A binder for this site has to suit a chemically mixed surface, where aromatic and aliphatic side chains lie among histidines, acids and arginines on helices, strands and loops. It must cover the nonpolar groups without denying the polar ones water or a hydrogen-bonding partner. The target was an MFS transporter permease from Desulfobacterales, or possibly one domain of it, and the binder was a 91-residue miniprotein.

Target sequence: MKETRPENKKIIIIPKEEAVFRMDKNGTWHNEHGKFEHPRIIRYFNTAIKKDENGYYVHQATGECEEKVYFPYEDTALFIVDILAGQDIGLILNTAQKMTLEQGYLFMESDTLYLITPDHKIKFSSHALVKLSKFIEEKNGKFSIKINEKAYPVQSSDKD

Starting binder: MVFPFGPGFPHSFYGVFNFFFGLDANNWKLFQKYLDELDKIDSEEEREKLLKEYEEKFEKRIDEFKDELGDNYETIKENLKMLLEKLKNIK

Predicted structure:
Amino acid sequence: MKETRPENKKIIIIPKEEAVFRMDKNGTWHNEHGKFEHPRIIRYFNTAIKKDENGYYVHQATGECEEKVYFPYEDTALFIVDILAGQDIGLILNTAQKMTLEQGYLFMESDTLYLITPDHKIKFSSHALVKLSKFIEEKNGKFSIKINEKAYPVQSSDKD
Amino acid sequence: MVFPFGPGFPHSFYGVFNFFFGLDANNWKLFQKYLDELDKIDSEEEREKLLKEYEEKFEKRIDEFKDELGDNYETIKENLKMLLEKLKNIK
């Protein structure tokens, strides 16, 4: 659906090939000067991430201008960066959004854990994976995440 | 490759960010100093004072590129001020 705004608003769309920043396989932002290191800049870019049929982009809107910059990413654009274990497991994304394990399924590939949802492939950061590891169970060569009385199987590309 | 003087410049918020800080490493250092000082301030009044201080400092930096910026000078100045304010309001 085309988004419409009042007639005085500029709309800027930058295709992925023209973006001046990118996301690496670990969720770190880079431009031609190196990686983004300051937490405020990182948070601003992370919380601006959105997706449509053309891919992931960072979004900015002002009274005069709306901007979408599609960006290259090496693996995924969304990451689970923290886990809050309590009655339920809360998954905190790099976008600051919260999710739960029930919203998708767990998939392991080459020692990397993902949450697969209908719209996204979301990668667990190393920090989140360390926190999650204490809930990992293995039975008959299969892994699952068990918290309280809930179990979440971990699927993989391998047959084990 | 060419600086972001293509589609959307100078109105591209993310393009101005990368262009301005790509021209001079001292601009990047000044920007990080602003952010570091923001993190030390709890008072909204002091944060607003800091914002105004750095808007003036960055305006002096933009003026050093005025000939290169030409007709885009006012738009880039406004976009940079907006960037400083948006980052002040984060967290």

Each change was judged from the interface that a structure prediction model produced, so all structures and outcomes here were computed, not measured. Every round altered the parent, meaning the best binder up to that point.

## Round 1

Changing N to Y at position 18 and L to E at position 87 was predicted to impair binding. In the parent, N18 of the first helix lay against target V20 and hydrogen-bonded to target N31. L87 of the fourth helix touched target Y44 and made a backbone hydrogen bond to target R40. The variant could not be placed reliably, so neither the added ring nor the added charge could be singled out. Both changes were dropped.

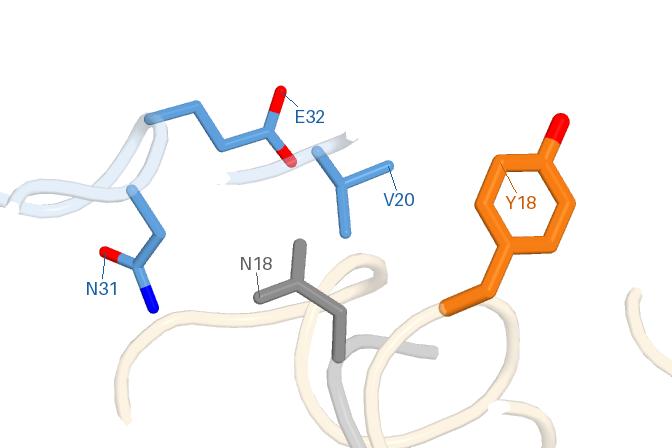
N to Y at position 18 beside target V20, N31 and E32, with the old side chain in gray, the new one in orange and target residues in blue. Here and below, any dashes link polar atoms that lie close in one sampled model; a bond that most other predictions lack is treated as absent in the text.

## Round 2

F to L at position 20, together with I to V at position 90, was expected to enhance affinity greatly. Position 20, in the first helix, had no stable contact with either side chain. Near the C terminus, V90 kept the backbone hydrogen bond to target R40 and rested against that residue, whereas I90 had rested against target R43 and Y44. The binder also shifted: its Y14 reached target I14 and the backbone of E18, and its F17 met target F21. One or both smaller side chains may have allowed a better seating. This variant became the parent.

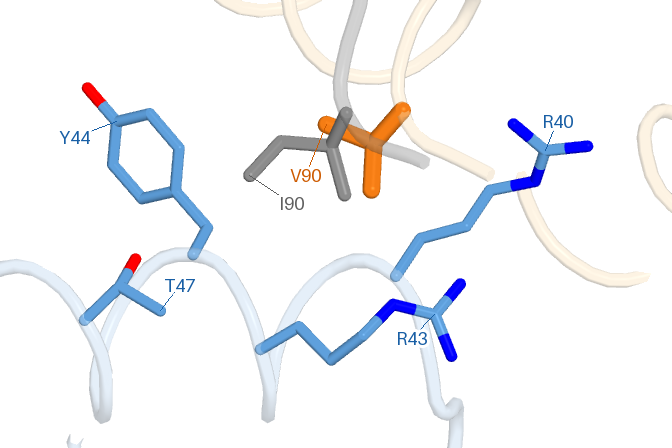
I to V at position 90, with target R40, R43, Y44 and T47.

## Round 3

With F to Y at position 13 and L to A at position 87, the binder was much less likely to bind, by the model. F13, in the first helix, had lain on target Q60 and T62, and L87 had covered target R40, I41 and Y44. Alanine would leave much of that patch bare, while tyrosine would add a hydroxyl in need of a partner. No dependable pose emerged to distinguish these possibilities, and the parent was kept.

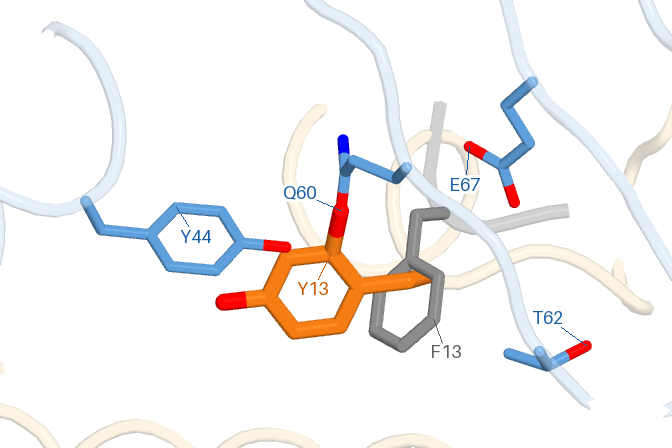
F to Y at position 13, with target Y44, Q60, T62 and E67.

## Round 4

A lone change, A to D at position 25, was predicted to impair binding severely. This second-helix alanine had sat against target H33. Aspartate hydrogen-bonded to that histidine, but the binder moved, its F17 leaving target F21 and Q60 and its F21 leaving target V20. A larger, charged group apparently fitted here only at the cost of nearby packing. Alanine was retained.

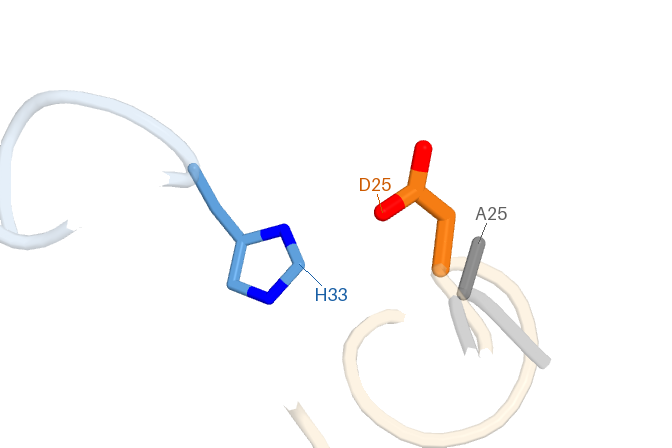
A to D at position 25 near target H33, with the old binder laid onto the new pose.

## Round 5

Expected affinity fell with F to L at position 31, K to Q at position 86 and K to Q at position 91. In the second helix, L31 only grazed target I41, on which the phenylalanine had rested. Q86, in the fourth helix, gained a hydrogen bond to target Y44, while the terminal Q91 lost a backbone hydrogen bond to target R43. Binder F17 and F21 also lost the same contacts as in round 4. Thinner nonpolar packing may have outweighed the new bond, and the set was discarded.

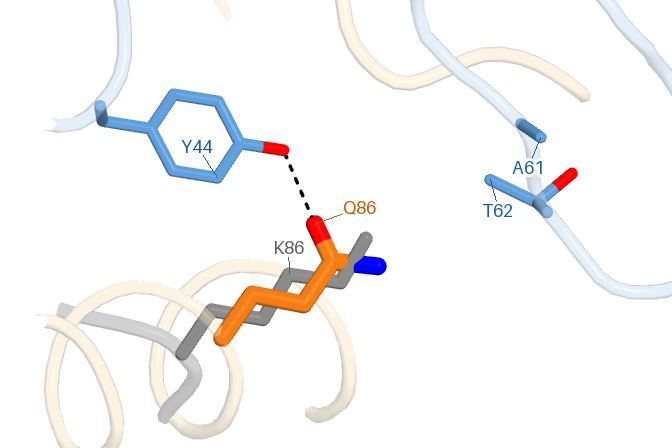
K to Q at position 86, with target Y44, A61 and T62.

## Round 6

Pairing F to Y at position 13 with K to E at position 86 was expected to reduce affinity sharply. Y13 preserved the phenylalanine's contacts with target Q60, T62 and E67. E86 touched and hydrogen-bonded to target Y44, which the lysine had only brushed. These local contacts did not explain the loss, although binder F17 again left target F21 and Q60, and binder F21 left target V20. The parent stood.

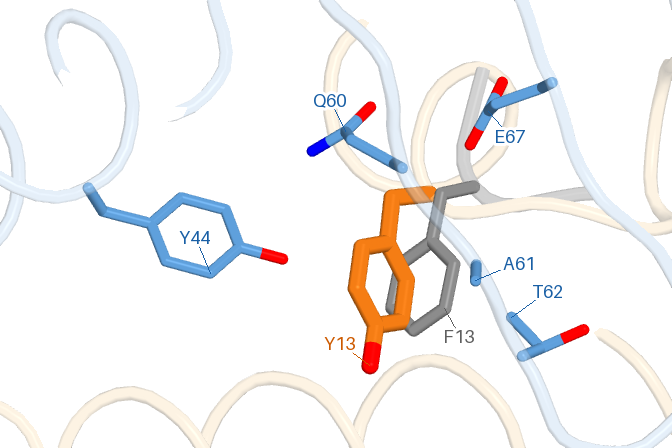
F to Y at position 13, with target Y44, Q60, A61, T62 and E67.

## Round 7

Three changes, F to L at position 13, F to V at position 21 and N to I at position 89, made binding far less likely, by the model. Binder F21, in the first helix, had nestled among target V20, N31, F36 and F45, whereas valine offered only a backbone hydrogen bond to target H33. L13 kept its backbone bond to target E67 but lost Q60 and T62, and position 89 gave up a marginal contact with target R40. The pose shifted, plausibly because the smaller side chains could not replace the rings. None was carried forward.

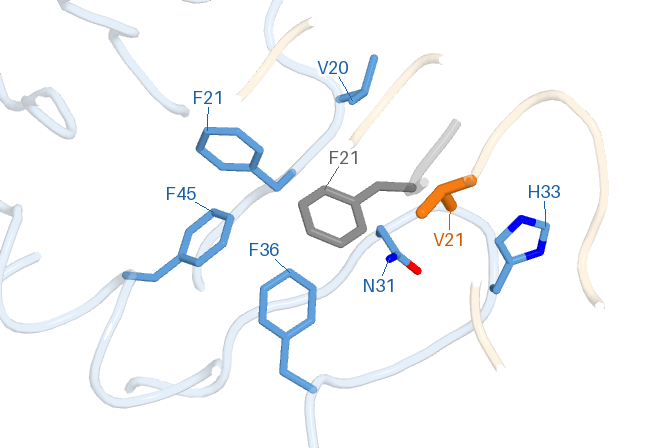
F to V at position 21, with target V20, F21, N31, H33, F36 and F45.

## Round 8

A large loss of predicted binding followed W to Y at position 28 and L to Q at position 87. W28, in the second helix, had spanned target N31, H33 and F36, and L87 had covered target R40, I41 and Y44. Both replacements offered less nonpolar surface, so either patch might have suffered, but the variant's placement was too uncertain to tell. Both were rejected.

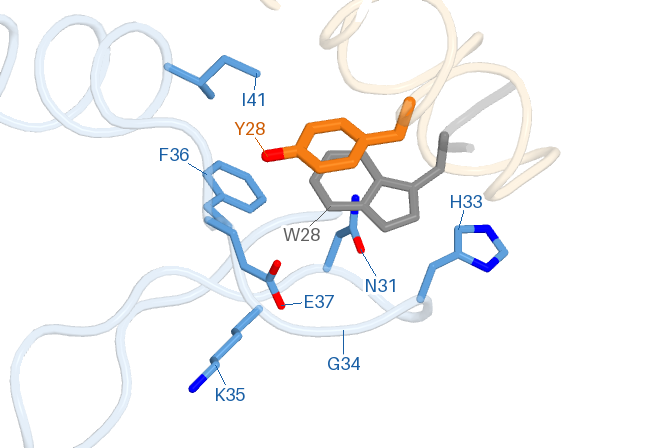
W to Y at position 28, with target N31, H33, F36 and I41 among the residues drawn.

## Round 9

On its own, F to R at position 21 was predicted to weaken binding greatly. Arginine lay against target H33 and abandoned the V20, N31, F36 and F45 cluster. As the binder moved, its Y14 lost target I14 and the hydrogen bonds to target E18 and E67. A charged, flexible chain seemed a poor substitute for a ring in this largely nonpolar hollow, and phenylalanine stayed.

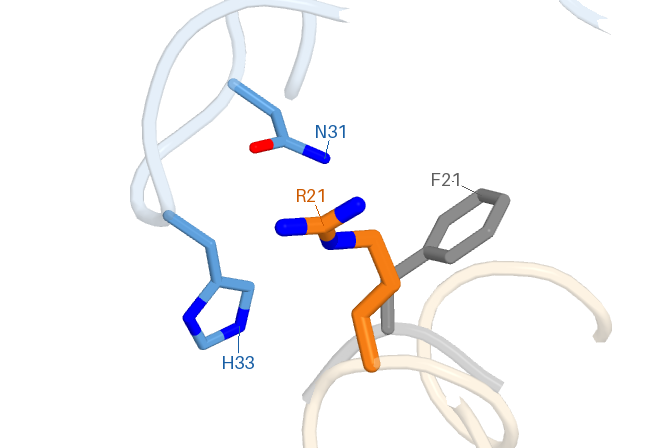
F to R at position 21 near target N31 and H33, with the old binder laid onto the new pose.

## Round 10

F to Y at position 3, G to S at position 22 and K to Q at position 91 were together predicted to improve binding. G22, in the first helix, had only skimmed target E32 and H33. Serine touched target V20, hydrogen-bonded to E32 and made a backbone bond to H33, while binder F21 added a contact with target F21. Neither Y3 nor Q91 held a lasting contact. The small polar serine was thus the likeliest contributor, though it was not tested alone. All three changes entered the parent.

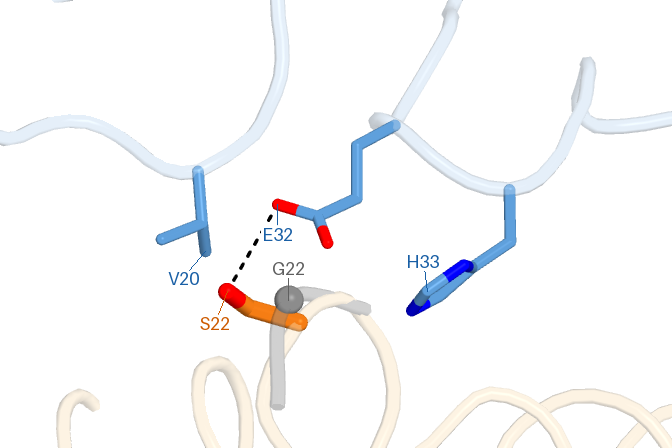
G to S at position 22, with target V20, E32 and H33.

## Round 11

The model made binding much less likely after F to V at position 21, W to Y at position 28 and D to E at position 36. In the parent, binder F21 and W28 both contacted target N31 and F36, while D36 of the second helix made only glancing contact with target H38. Shrinking both aromatic residues may have removed too much from their shared patch, although no reliable pose was available to show this. The parent was unchanged.

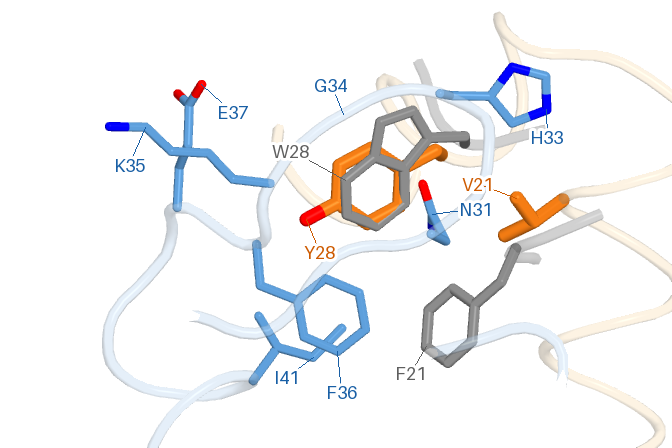
F to V at position 21 and W to Y at position 28, with target N31, H33, F36 and I41 among the residues drawn.

## Round 12

H to W at position 11, combined with F to M at position 21, was expected to reduce affinity markedly. The loop histidine had brushed target C65, and tryptophan found no stable partner. M21 made a backbone hydrogen bond to target H33 but lost the cluster that phenylalanine had occupied. The binder shifted, its Y14 leaving target I14 and E18. Hydrophobicity without a flat ring appeared insufficient at position 21, though W11 could have contributed. Neither change was kept.

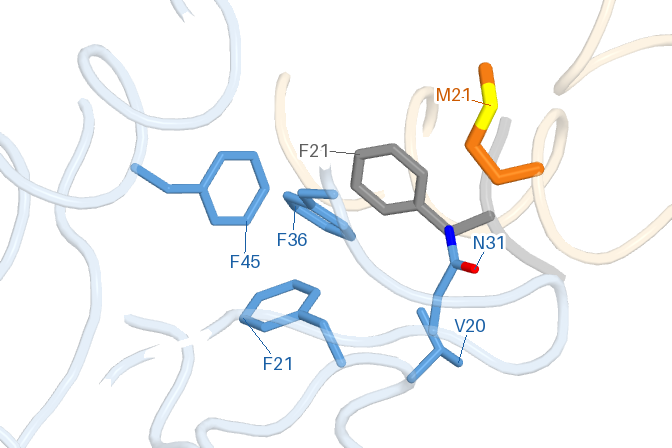
F to M at position 21, with target V20, F21, N31, F36 and F45.

## Round 13

Predicted binding was impaired by the single change of A to K at position 25. Lysine still lay against target H33, but nearby binder S22 lost its contacts with target V20, E32 and H33. Since aspartate had also been unfavorable, the difficulty was probably size, or charge of either sign, so close to this target loop. Alanine again remained.

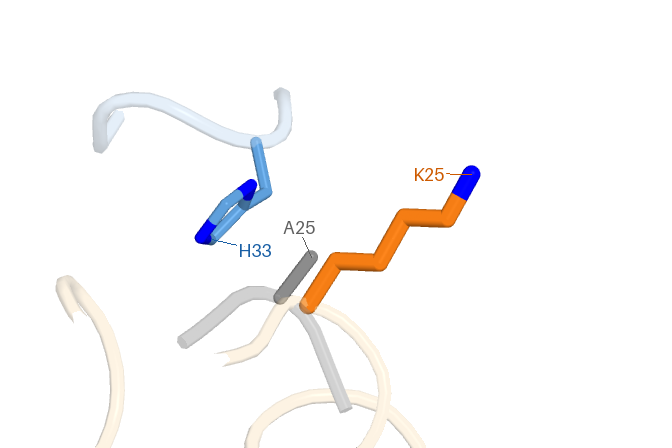
A to K at position 25, with target H33.

## Round 14

S to N at position 12 and K to R at position 86 were expected to enhance affinity. In the loop before the first helix, N12 exchanged the serine's hydrogen bond to target E67 for packing against target I12 and E67. R86 kept the lysine's contact with target Y44 and added hydrogen bonds to Y44, Q60 and the backbone of A61. Arginine's broad guanidinium group can bridge such neighboring acceptors, but the gain belonged to the pair of changes. The variant replaced the parent.

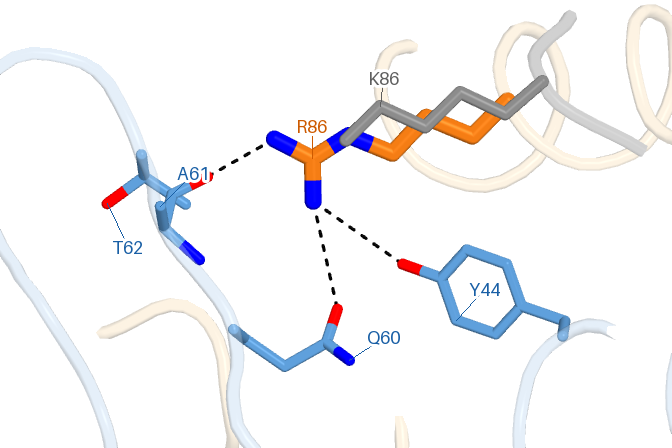
K to R at position 86, with target Y44, Q60, A61 and T62.

## Round 15

Predicted binding was essentially unchanged by N to P at position 12, Y to F at position 34 and R to K at position 86. P12 kept target I12 and E67 and added C65, while position 34, in the second helix, stayed clear of the target. K86 still touched target Y44 but lacked the arginine's hydrogen bonds. Either those bonds mattered little or other contacts compensated, including a restored bond between binder S22 and target E32. The parent was retained.

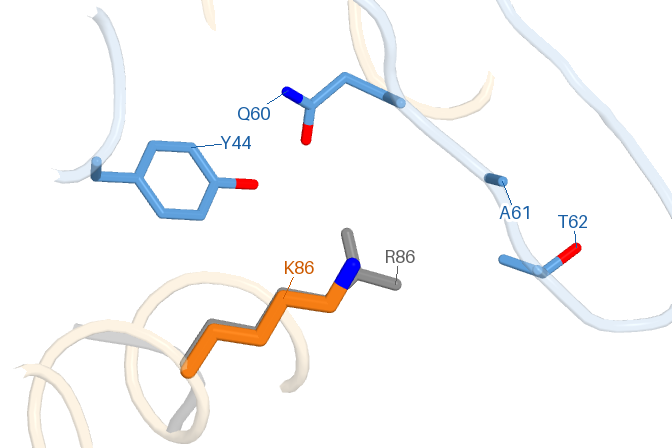
R to K at position 86, with target Y44, Q60, A61 and T62.

## Round 16

With only H to P at position 11, the binder was more likely to bind, by the model. Neither residue had a stable contact with the target. Binder M1, however, settled against target I13, P15 and N54, while binder N12 left target E67. Proline restricts the backbone and may have steered the N-terminal loop toward this additional surface. The change was carried forward.

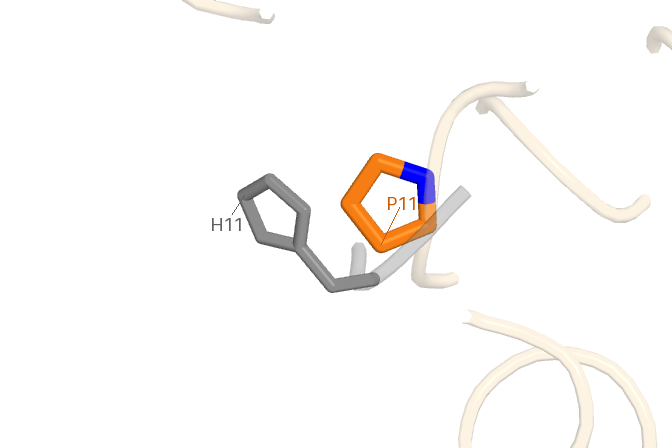
H to P at position 11, with no target residue close enough to be drawn.

## Round 17

F to M at position 21 and Q to M at position 91 were predicted to impair binding substantially. M21 only skimmed target N31 and H33, leaving the phenylalanine's hollow unfilled. M91 made a backbone hydrogen bond to target R43, which glutamine had merely brushed, but binder M1 lost its new contacts. Methionine at position 21 had now fared poorly with different companions, again suggesting a need for the ring. The pair was dropped.

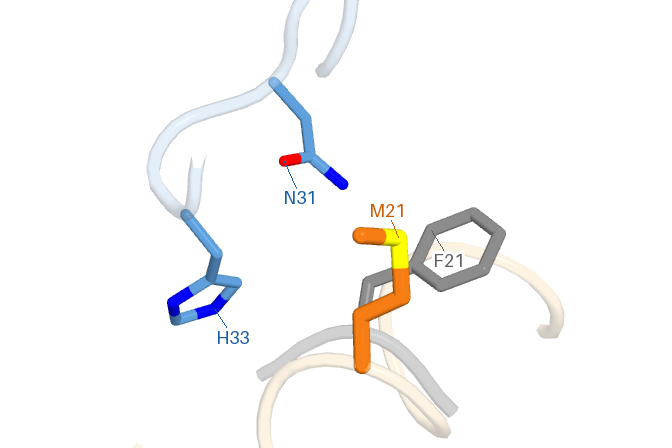
F to M at position 21 near target N31 and H33, with the old binder laid onto the new pose.

## Round 18

P to A at position 4, F to H at position 13 and R to L at position 86 were expected to reduce affinity. A4, in the N-terminal loop, lost the proline's packing on target I13 and I14. H13 left target Q60, T62 and E67 and only grazed I14, while L86 could not reproduce the arginine's hydrogen bonds to target Y44 and A61. The pose shifted and binder M1 lost its contacts. Any of the changes could have been responsible, and none was adopted.

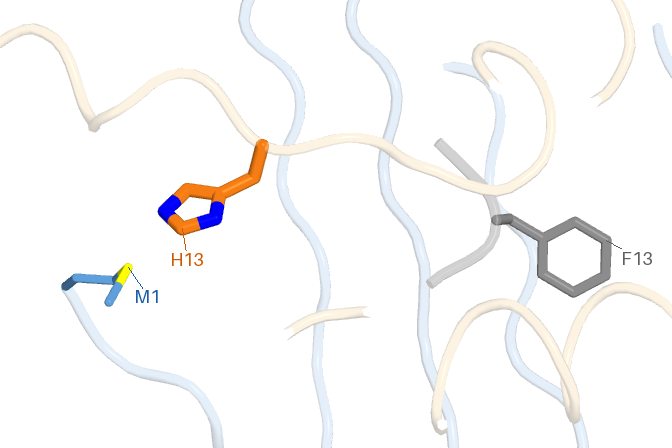
F to H at position 13 near target M1, with the old binder laid onto the new pose.

## The resulting design

The best design was the round 16 variant, which had a confidently modelled interface and was predicted to bind far better than the starting binder. It carried Y3, P11, N12, L20, S22, R86, V90 and Q91.

Final binder: MVYPFGPGFPPNFYGVFNFLFSLDANNWKLFQKYLDELDKIDSEEEREKLLKEYEEKFEKRIDEFKDELGDNYETIKENLKMLLERLKNVQ

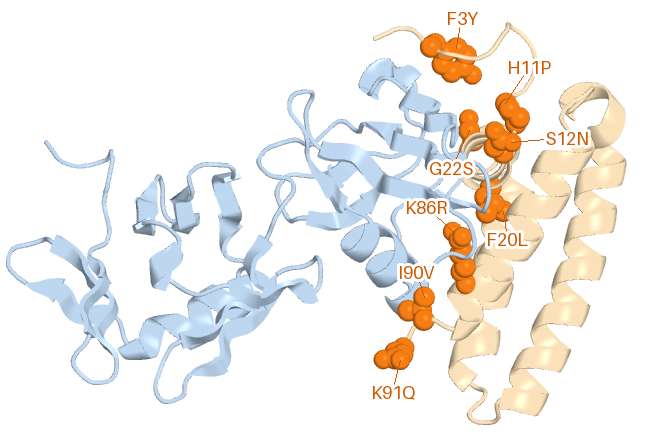
The whole final complex, with the target in pale blue, the binder in pale orange and side chains that differ from the start as orange spheres.

## What the predictions favored

The predictions favored an aromatic core on the binder. F21 filled the hollow formed by target V20, F21, N31, F36 and F45, and every variant with valine, methionine or arginine there fared much worse. F13 on target Q60 and T62, W28 on H33 and F36, F31 on I41, and L87 on R40, I41 and Y44 also appeared worth preserving, though they were only replaced alongside other changes. Binder Y14 and F17, and the salt bridge from binder D39 to target R40, formed part of the interface but were never varied.

Beside the target's H33 loop, the model favored small residues: alanine at position 25 and, less certainly, serine at 22. Arginine at 86 suited target Y44 and the A61 backbone, although lysine remained compatible. Proline at 11, and leucine at 20 paired with valine at 90, improved predicted binding, apparently by adjusting how the binder lay. The predictions argued against smaller or charged replacements in the nonpolar core, against larger charged residues at position 25, and against gaining a hydrogen bond at the expense of surrounding packing.